The surface this antibody covers is a mostly helical patch on a DUF982 domain-containing protein from Rhizobium. Aromatic and aliphatic side chains fill its middle, with arginines around the rim.

Target sequence: MGSVINVGFSLIWETPVVIHKGDFCTRAIDGPREALRYLQRDFGRRSGQLYWSAVYSCMMALRYRSAPELARKYFIIACGSARIDVD

Starting antibody variable domains: VH: QVQLVQSGAEVKKPGASVKVSCKASGYSFTSAFFHWVRQAPGQGLEWMGTIDALIGFKNYAQKFQGRVSMTRDTSTSTVYMELSSLRYEDTAVYYCARTDVDISDDPDTITDDPLEYWGQGTLVTVSS VL: QSVLTQPASVSGSPGQSITISCTGTSSDVGDFDYVSWYQQHPGKAPKLMIYEDSKRASGVSSRFSGSKSGNTASLTISGLQAEDEADYYCFSFADRKDGVFGGGTKLTVL

Predicted complex (target, then binder):
């Protein structure tokens, strides 16, 4: 994260991505801002093109306030490749 | 069926640039990552970088930062790799490879980044 | 700098099993660094054999298997056949953005 991103409170996904550990919901990710934080702080697999495309798409959604649902799809794909269970 | 067809062999002088093309057919062009890998004569494989065909994001190997440029043209389903300031040691076969990106709602079926499909290779010879 | 170390060569007789190793650091071949394996015959493009450490690519014989333990990935070829004679490369993305191939292993079938 290079510059301060002013995301405003309306850049959220229509449906949050819910992260599970077993039967427990451990976290709900509401949009690209929280997704980017999760990718950078909590991901075990922080390598590969799937991961970096997810980071990039979330950053672009925040910077340009566009295509947040595309960033959601990339985030889900990155979670799968990192063996993180999501809804 | 996915096919990757690369441009023909090239002979270049030191200091020149080369641009290799890779035309993809089969699945949707934008649902893919494209990779460039080179192989000097008698040597192993060397990853050069990857481009996400949908969003245009590029990830270059540190060794090639500043000399490599990867682009795509969605209207022709073609990816390009350009290597500038060529040296004798850049003599190699240059391969493009493709990873299909299966965007789905089931994260347990999401693929990793394997280099699934390969072009036939393009020999680039750097000679004075 | 990330390095994946493979033996330069291995050999085996028809029908035997052989294993090719691919060793890196925990940042190259750790629990979260998926390894893929490629076969390359002379004059041909590489072919994906194994991905995600142990999954066989479509159309690849069950004689090929992959595993990972600690910082070492392994490709095992059972029931060795003459057509298995080729170069074999492991590949992974390190914790950084760079993808890395191993140095390659020449398999000779005696």
């Amino acid at each position: 994260m290079g510059s301060v991103i002013n995301v405003g409170f309306s850049l959220i996904w229509e449906t949050p991505v819910v992260i599970h550990k077993g039967d427990f919901c451990t976290r709900a990710i509401d949009g690209p801002r929280e997704a980017l934080r999760y990718l950078q702080r909590d991901f075990g697999r922080r390598s590969g093109q799937l991961y970096w495309s997810a980071v990039y798409s979330c950053m672009m959604a925040l910077r340009y306030r566009s295509a947040p649902e595309l960033a959601r799809k990339y985030f889900i794909i990155a979670c799968g490749s990192a063996r993180i269970d999501v809804d | 069926q996915v096919q990757l067809v690369q441009s023909g062999a090239e002979v270049k002088k030191p200091g020149a640039s080369v641009k290799v093309s890779c035309k993809a057919s089969g699945y949707s062009f934008t649902s893919a990552f494209f990779h460039w890998v080179r192989q000097a004569p008698g040597q192993g494989l060397e990853w050069m970088g990857t481009i996400d065909a949908l969003i245009g994001f590029k990830n270059y190997a540190q060794k090639f930062q500043g000399r490599v440029s990867m682009t795509r043209d969605t209207s022709t389903s073609t990816v390009y790799m350009e290597l500038s300031s060529l040296r004798y040691e850049d003599t190699a076969v240059y391969y493009c490879a493709r990873t299909d990106v299966d965007i789905s709602d089931d994260p347990d079926t999401i693929t990793d980044d394997p280099l699934e499909y390969w072009g036939q290779g393009t020999l680039v010879t750097v000679s004075s | 700098q990330s390095v994946l170390t493979q033996p330069a060569s291995v050999s085996g007789s028809p029908g035997q099993s052989i294993t090719i190793s691919c060793t890196g650091t925990s940042s190259d071949v750790g629990d979260f660094d998926y390894v893929s394996w490629y076969q390359q015959h002379p004059g041909k493009a590489p072919k994906l054999m194994i991905y995600e450490d142990s999954k066989r690519a479509s159309g690849v014989s069950s004689r090929f298997s992959g595993s990972k333990s600690g910082n070492t990935a392994s490709l095992t070829i059972s029931g060795l056949q003459a057509e298995d004679e080729a170069d074999y490369y492991c590949f992974s993305f390190a914790d950084r953005k760079d993808g890395v191939f191993g140095g390659g292993t020449k398999l000779t079938v005696l």

Every structure and binding outcome here is computed from a model, and none is measured. Numbering runs sequentially along each chain. Antibody residues are marked heavy or light, and unmarked residues are the target's.

At the start, heavy CDR-H2 covers Trp52, Tyr56 and Tyr74, CDR-H3 reaches Ile77, and the light chain meets Arg45 and Gly48. Each round mutates the template, the best design so far.

Round 1: is heavy V101I with light F32L/F93Y/D98A bad news for binding?

Result: No, predicted binding rises, and this becomes the template. Light Tyr93, in CDR-L3, rests on Gly48 as phenylalanine did, while light Leu32 gives up a contact with Arg45. Heavy Ile101 only grazes the target, and light position 98 stays clear of it. These contacts don't explain the gain.

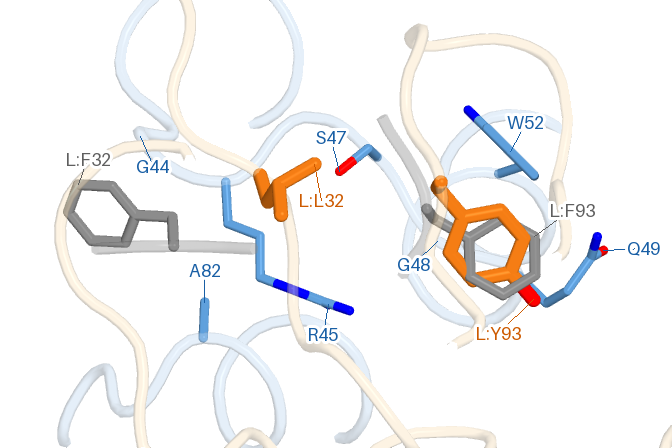
Light F93Y and F32L near Arg45 and Gly48, with old side chains gray, new ones orange and target residues blue. Here and below, any dashes link polar atoms that lie close in one sampled model; the text follows the consensus of the predictions, so the two can differ.

Round 2: should we expect heavy L54V/F57Y with light Y34P/R96Y to improve the binder?

Result: No, expect a steep decline. The model cannot place the antibody reliably. In the template, heavy Leu54 lies against Leu70 and Tyr74, and light Tyr34 rests on Arg45 and hydrogen-bonds to the Ser81 backbone. Proline cannot do the tyrosine's job, though any of these mutations could contribute.

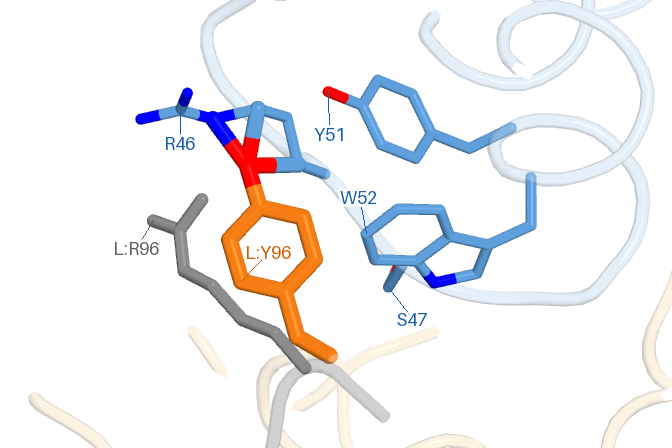
Light R96Y near Arg46 and Trp52.

Round 3: how do heavy D52R/N59L and light D33S/R96I affect binding?

Result: Predicted binding is badly impaired, with no trustworthy pose. Heavy Asp52 had hydrogen-bonded to Ser53 and Tyr74, and light Asp33 had formed a salt bridge with Arg45. Losing these acids plausibly outweighs any relief from taking light Arg96 away from the like-charged Arg46.

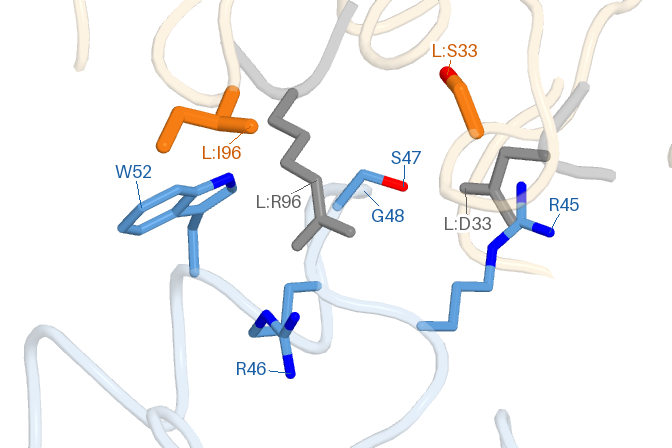
Light R96I and D33S near Arg45, Arg46 and Ser47.

Round 4: does heavy I55L/D113A spell trouble?

Result: Yes, predicted binding suffers greatly. The antibody docks differently. Heavy Leu55 keeps Tyr56 but loses Tyr74. Heavy Asp113 had hydrogen-bonded to the Gln49 backbone, which an alanine side chain cannot do, and its replacement ends up at Arg63 and Tyr64.

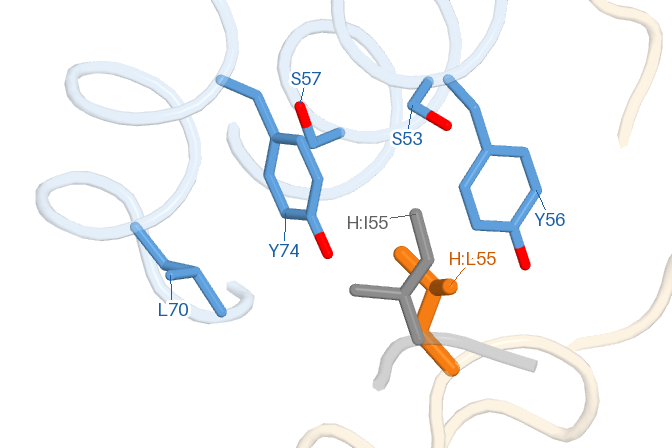
Heavy I55L near Tyr56 and Tyr74.

Round 5: if we introduce heavy F33Y/L54F/P107V/T111S, should the binder improve?

Result: No, expect a large drop, and no dependable pose emerges. Heavy Phe33 had sat against Gln49, Leu50 and Ser53, and heavy Pro107 against Ile76. Extra bulk at heavy 33 and 54 may crowd the interface, or losing proline may loosen CDR-H3.

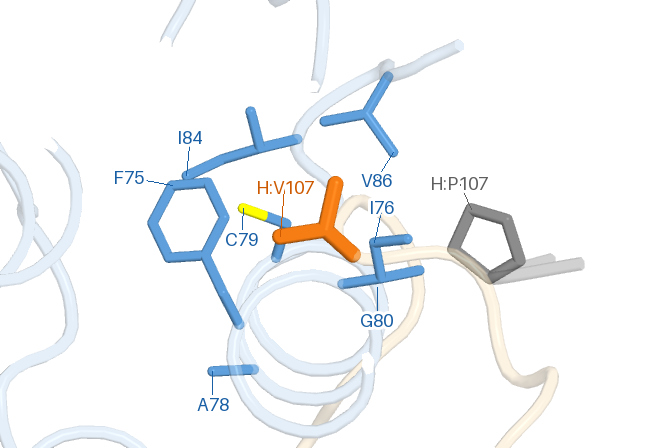
Heavy P107V near Ile76 and Gly80, with the variant laid onto the template's pose.

Round 6: what is the binding outcome of heavy D113L?

Result: Severely impaired binding is predicted, and the model settles on no convincing complex. Leucine is about the size of aspartate but cannot accept the hydrogen bond from the Gln49 backbone. Together with round 4, this suggests that the template needs a polar group here.

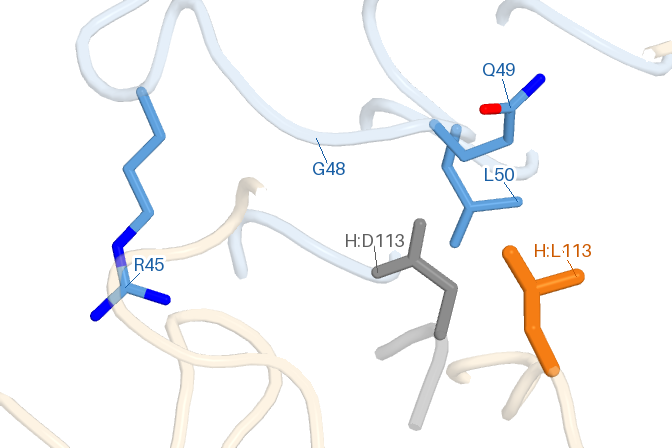
Heavy D113L near Gln49 and Leu50.

Round 7: is heavy D52E with light D33E bad news?

Result: Yes, predicted binding falls sharply, leaving the pose uncertain. Both charges survive, but each side chain grows by a carbon. Reach therefore seems to matter in at least one place: heavy Asp52 at Ser53 and Tyr74, or light Asp33 at Arg45 and Ser47.

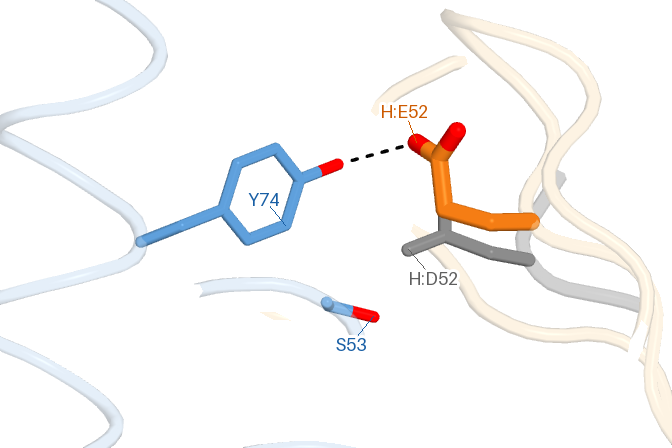
Heavy D52E near Ser53 and Tyr74.

Round 8: should we expect a gain from heavy F33L/F57Y with light D95G/A98V?

Result: No, expect no meaningful change, so the template stays. Heavy Leu33 holds Gln49 and Leu50 but lets go of Ser53, which heavy Tyr57 picks up alongside Trp52 and Tyr56. Heavy Asn59 gains a hydrogen bond to Gln49, while heavy Asp105 loses its salt bridge with Arg72. The trades may cancel.

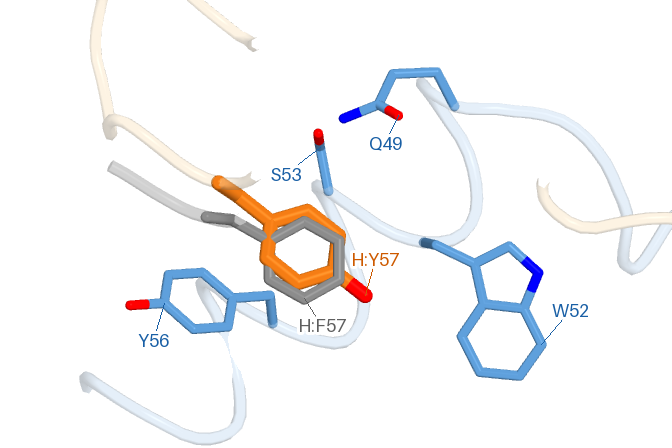
Heavy F57Y near Trp52, Ser53 and Tyr56.

Round 9: how does binding respond to light Y93F?

Result: Predicted binding is impaired. Phenylalanine keeps Gly48 and even adds contacts with Ser47 and Trp52, so the contacts don't account for the decline. Since only the hydroxyl is removed, this reversal suggests that F93Y contributed to round 1.

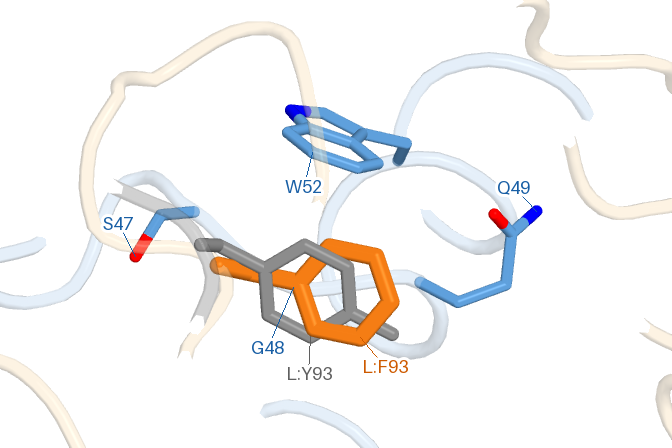
Light Y93F near Ser47, Gly48 and Trp52.

Round 10: does heavy D102R hurt?

Result: Yes, predicted binding suffers badly, with no reliable docking. Heavy Asp102 only brushed Ile77, so direct contact explains little. A long, positive side chain may disturb CDR-H3 or be repelled by this basic surface.

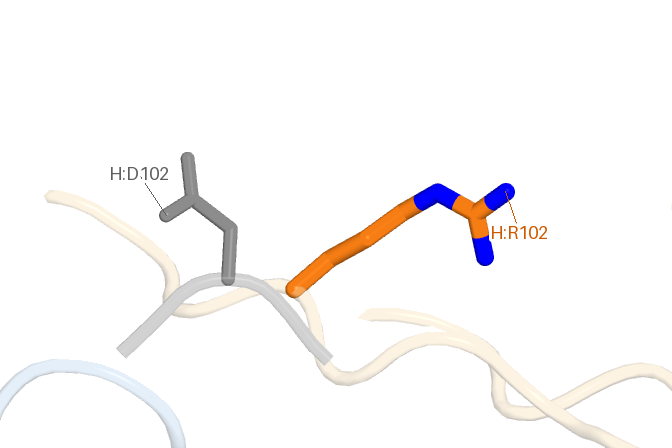
Heavy D102R laid onto the template's pose, with no target residue close enough to draw.

Round 11: if we introduce heavy P114T, should the binder improve?

Result: Yes, improvement is expected, and it joins the template. Neither residue touches the target steadily, but the neighbors shift. Heavy Asp112 takes over from heavy Asp113, hydrogen-bonding to the backbones of Gln49 and Leu50 and resting on Gly48. Removing the rigid proline probably lets CDR-H3 seat better, although the Arg72 salt bridge is lost.

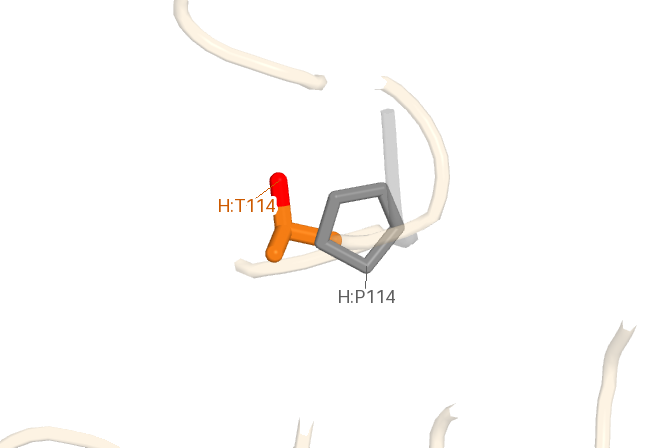
Heavy P114T, with no target residue close enough to draw.

Round 12: what is the outcome of heavy D106E with light K97E?

Result: Predicted binding improves, and both carry forward. Heavy 106 stays off the target, and light Glu97 only skims Trp52, where lysine had packed. Elsewhere, heavy Asp105 regains Arg72 and touches Lys73, and heavy Ile103 reaches Tyr74. A more negative antibody may suit the basic rim, but neither mutation is tested alone.

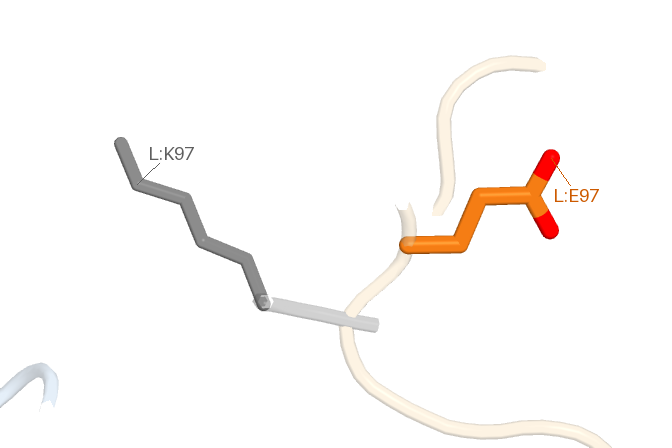
Light K97E, with the old binder laid onto the new pose and no target residue close enough to draw.

Round 13: is light Y93F/A98D bad news for binding?

Result: Yes, predicted binding drops a long way. In this template, light Tyr93 lies against both Gly48 and Trp52, and phenylalanine keeps only Gly48. Light Asp98 loses alanine's faint touch on Trp52. Round 9 implicates the missing hydroxyl, though the aspartate may add to the cost.

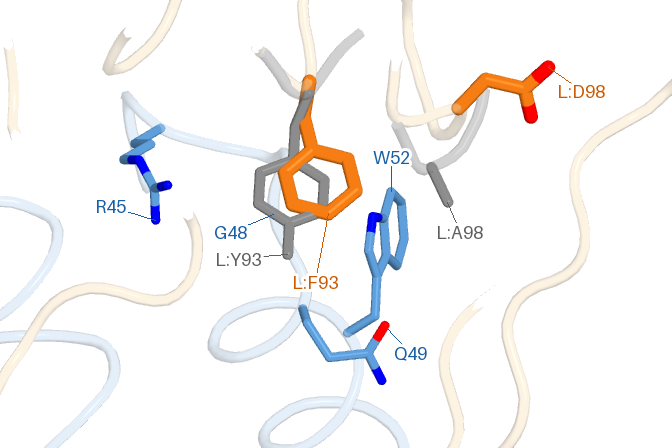
Light Y93F and A98D near Gly48 and Trp52.

Round 14: should we expect heavy S104Q to help?

Result: No, expect a decline. Serine and glutamine both merely graze Lys73, but heavy Ile103 and heavy Asp105 now lose their contacts with it, and the Arg72 salt bridge breaks. The longer side chain seems to displace this stretch of CDR-H3.

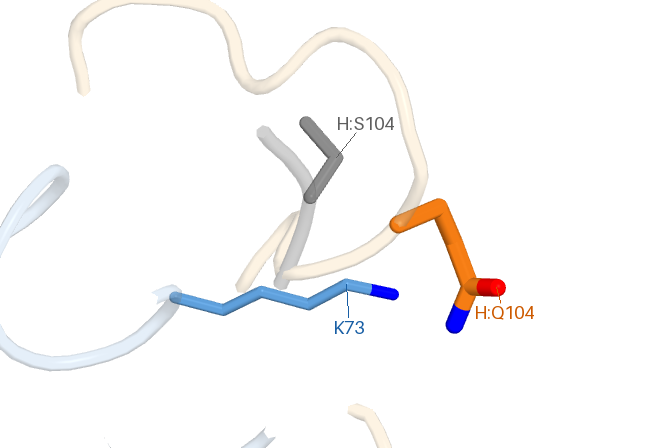
Heavy S104Q near Lys73.

Round 15: how does heavy L54Y/F57V change binding?

Result: Predicted binding is strongly impaired. Heavy Tyr54 keeps Leu70 but loses Tyr74, as heavy Ile103 also does. Heavy Val57 still reaches Trp52 and Tyr56, though with less surface than a ring offers. Poorer packing at either site could be responsible.

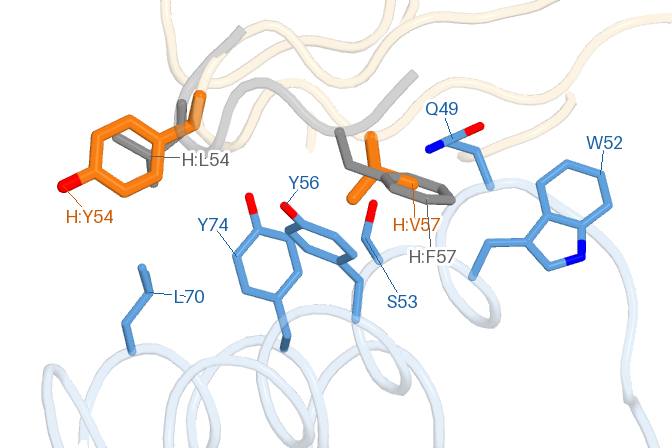
Heavy F57V and L54Y near Trp52, Tyr56, Leu70 and Tyr74.

Round 16: does heavy F33R/I55V/S104T/I110L spell trouble?

Result: Yes, predicted binding suffers greatly, and no credible pose is found. Arginine puts a charge where heavy Phe33 covered Leu50, making it the likeliest suspect. The other mutations also reshape side chains, including heavy Ile55 against Tyr56 and Tyr74, and heavy Ile110 against Ile77 and Gly80.

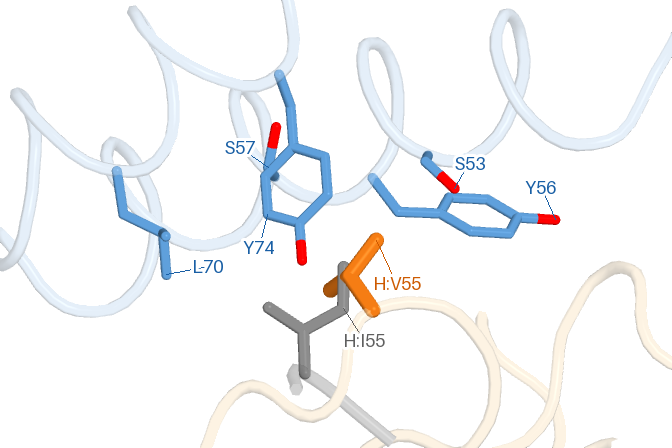
Heavy I55V near Tyr56 and Tyr74.

Round 17: if we introduce heavy P107M with light Y93G, should the binder improve?

Result: No, expect a steep decline. Heavy Met107 leaves Ile76 and Ile77, where proline had nestled, and the Arg72 salt bridge disappears. Light Gly93 has no side chain to cover Gly48 and Trp52. Nonpolar packing is lost at both sites, and either could matter.

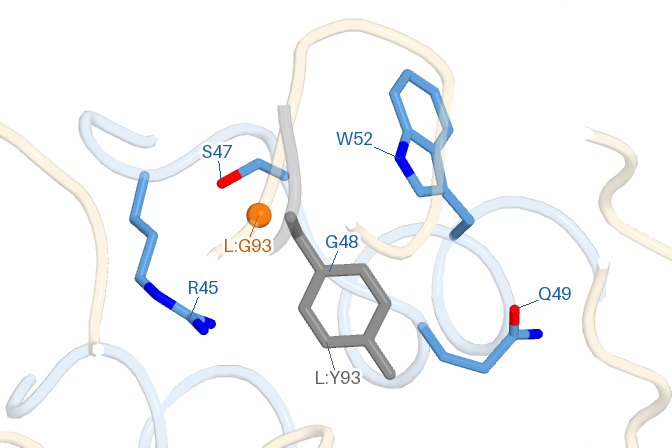
Light Y93G near Gly48 and Trp52.

Round 18: what is the binding outcome of light Y93M?

Result: Predicted binding is greatly impaired. Methionine keeps Gly48 but misses Trp52, and heavy Phe33 slips off Ser53. A flexible chain appears to be a poor substitute for tyrosine's flat ring and hydroxyl.

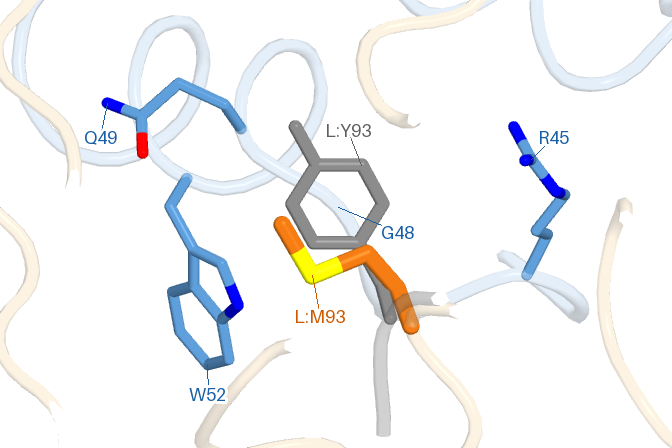
Light Y93M near Gly48 and Trp52.

The best design comes from round 12 and carries heavy V101I/D106E/P114T and light F32L/F93Y/K97E/D98A. It is predicted to bind far better than the start, with a confidently modeled interface.

Its sequence: VH: QVQLVQSGAEVKKPGASVKVSCKASGYSFTSAFFHWVRQAPGQGLEWMGTIDALIGFKNYAQKFQGRVSMTRDTSTSTVYMELSSLRYEDTAVYYCARTDIDISDEPDTITDDTLEYWGQGTLVTVSS VL: QSVLTQPASVSGSPGQSITISCTGTSSDVGDLDYVSWYQQHPGKAPKLMIYEDSKRASGVSSRFSGSKSGNTASLTISGLQAEDEADYYCFSYADREAGVFGGGTKLTVL

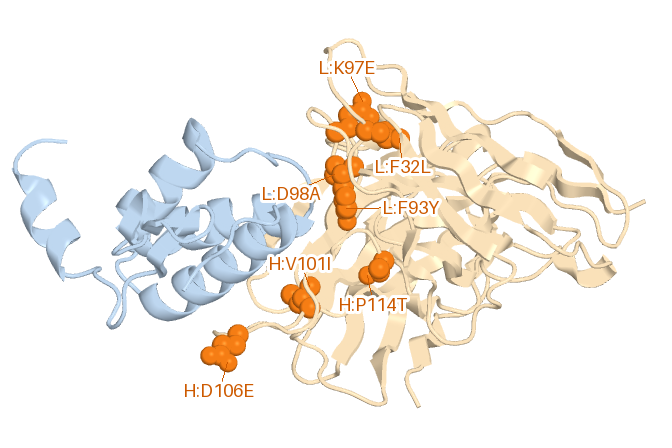
The final complex, target pale blue and binder pale orange, with side chains that differ from the start as orange spheres.

So what does this target want? The predictions favor a snug nonpolar center: heavy Phe33 over Leu50, heavy Leu54, Ile55 and Phe57 across Trp52, Tyr56 and Tyr74, and heavy Ile103, Pro107 and Ile110 around Ile77. Leucine at heavy 33 and tyrosine at heavy 57 look tolerable in combination. Over Gly48, light Tyr93 beats every alternative tried.

They also favor well-placed polar groups, especially acids. Heavy Asp52 bonds to Ser53 and Tyr74, and heavy Asp112 to the Gln49 and Leu50 backbone. On the rim, light Asp33 and heavy Asp112 pair with Arg45, heavy Asp105 with Arg72, and light Glu52 with Arg83, which light Tyr34 also hydrogen-bonds.

Within CDR-H3, the predictions prefer a small residue at heavy 104 and threonine over proline at heavy 114. They argue against arginine at heavy 102, a nonpolar residue at heavy 113, and lengthening heavy Asp52 and light Asp33 together.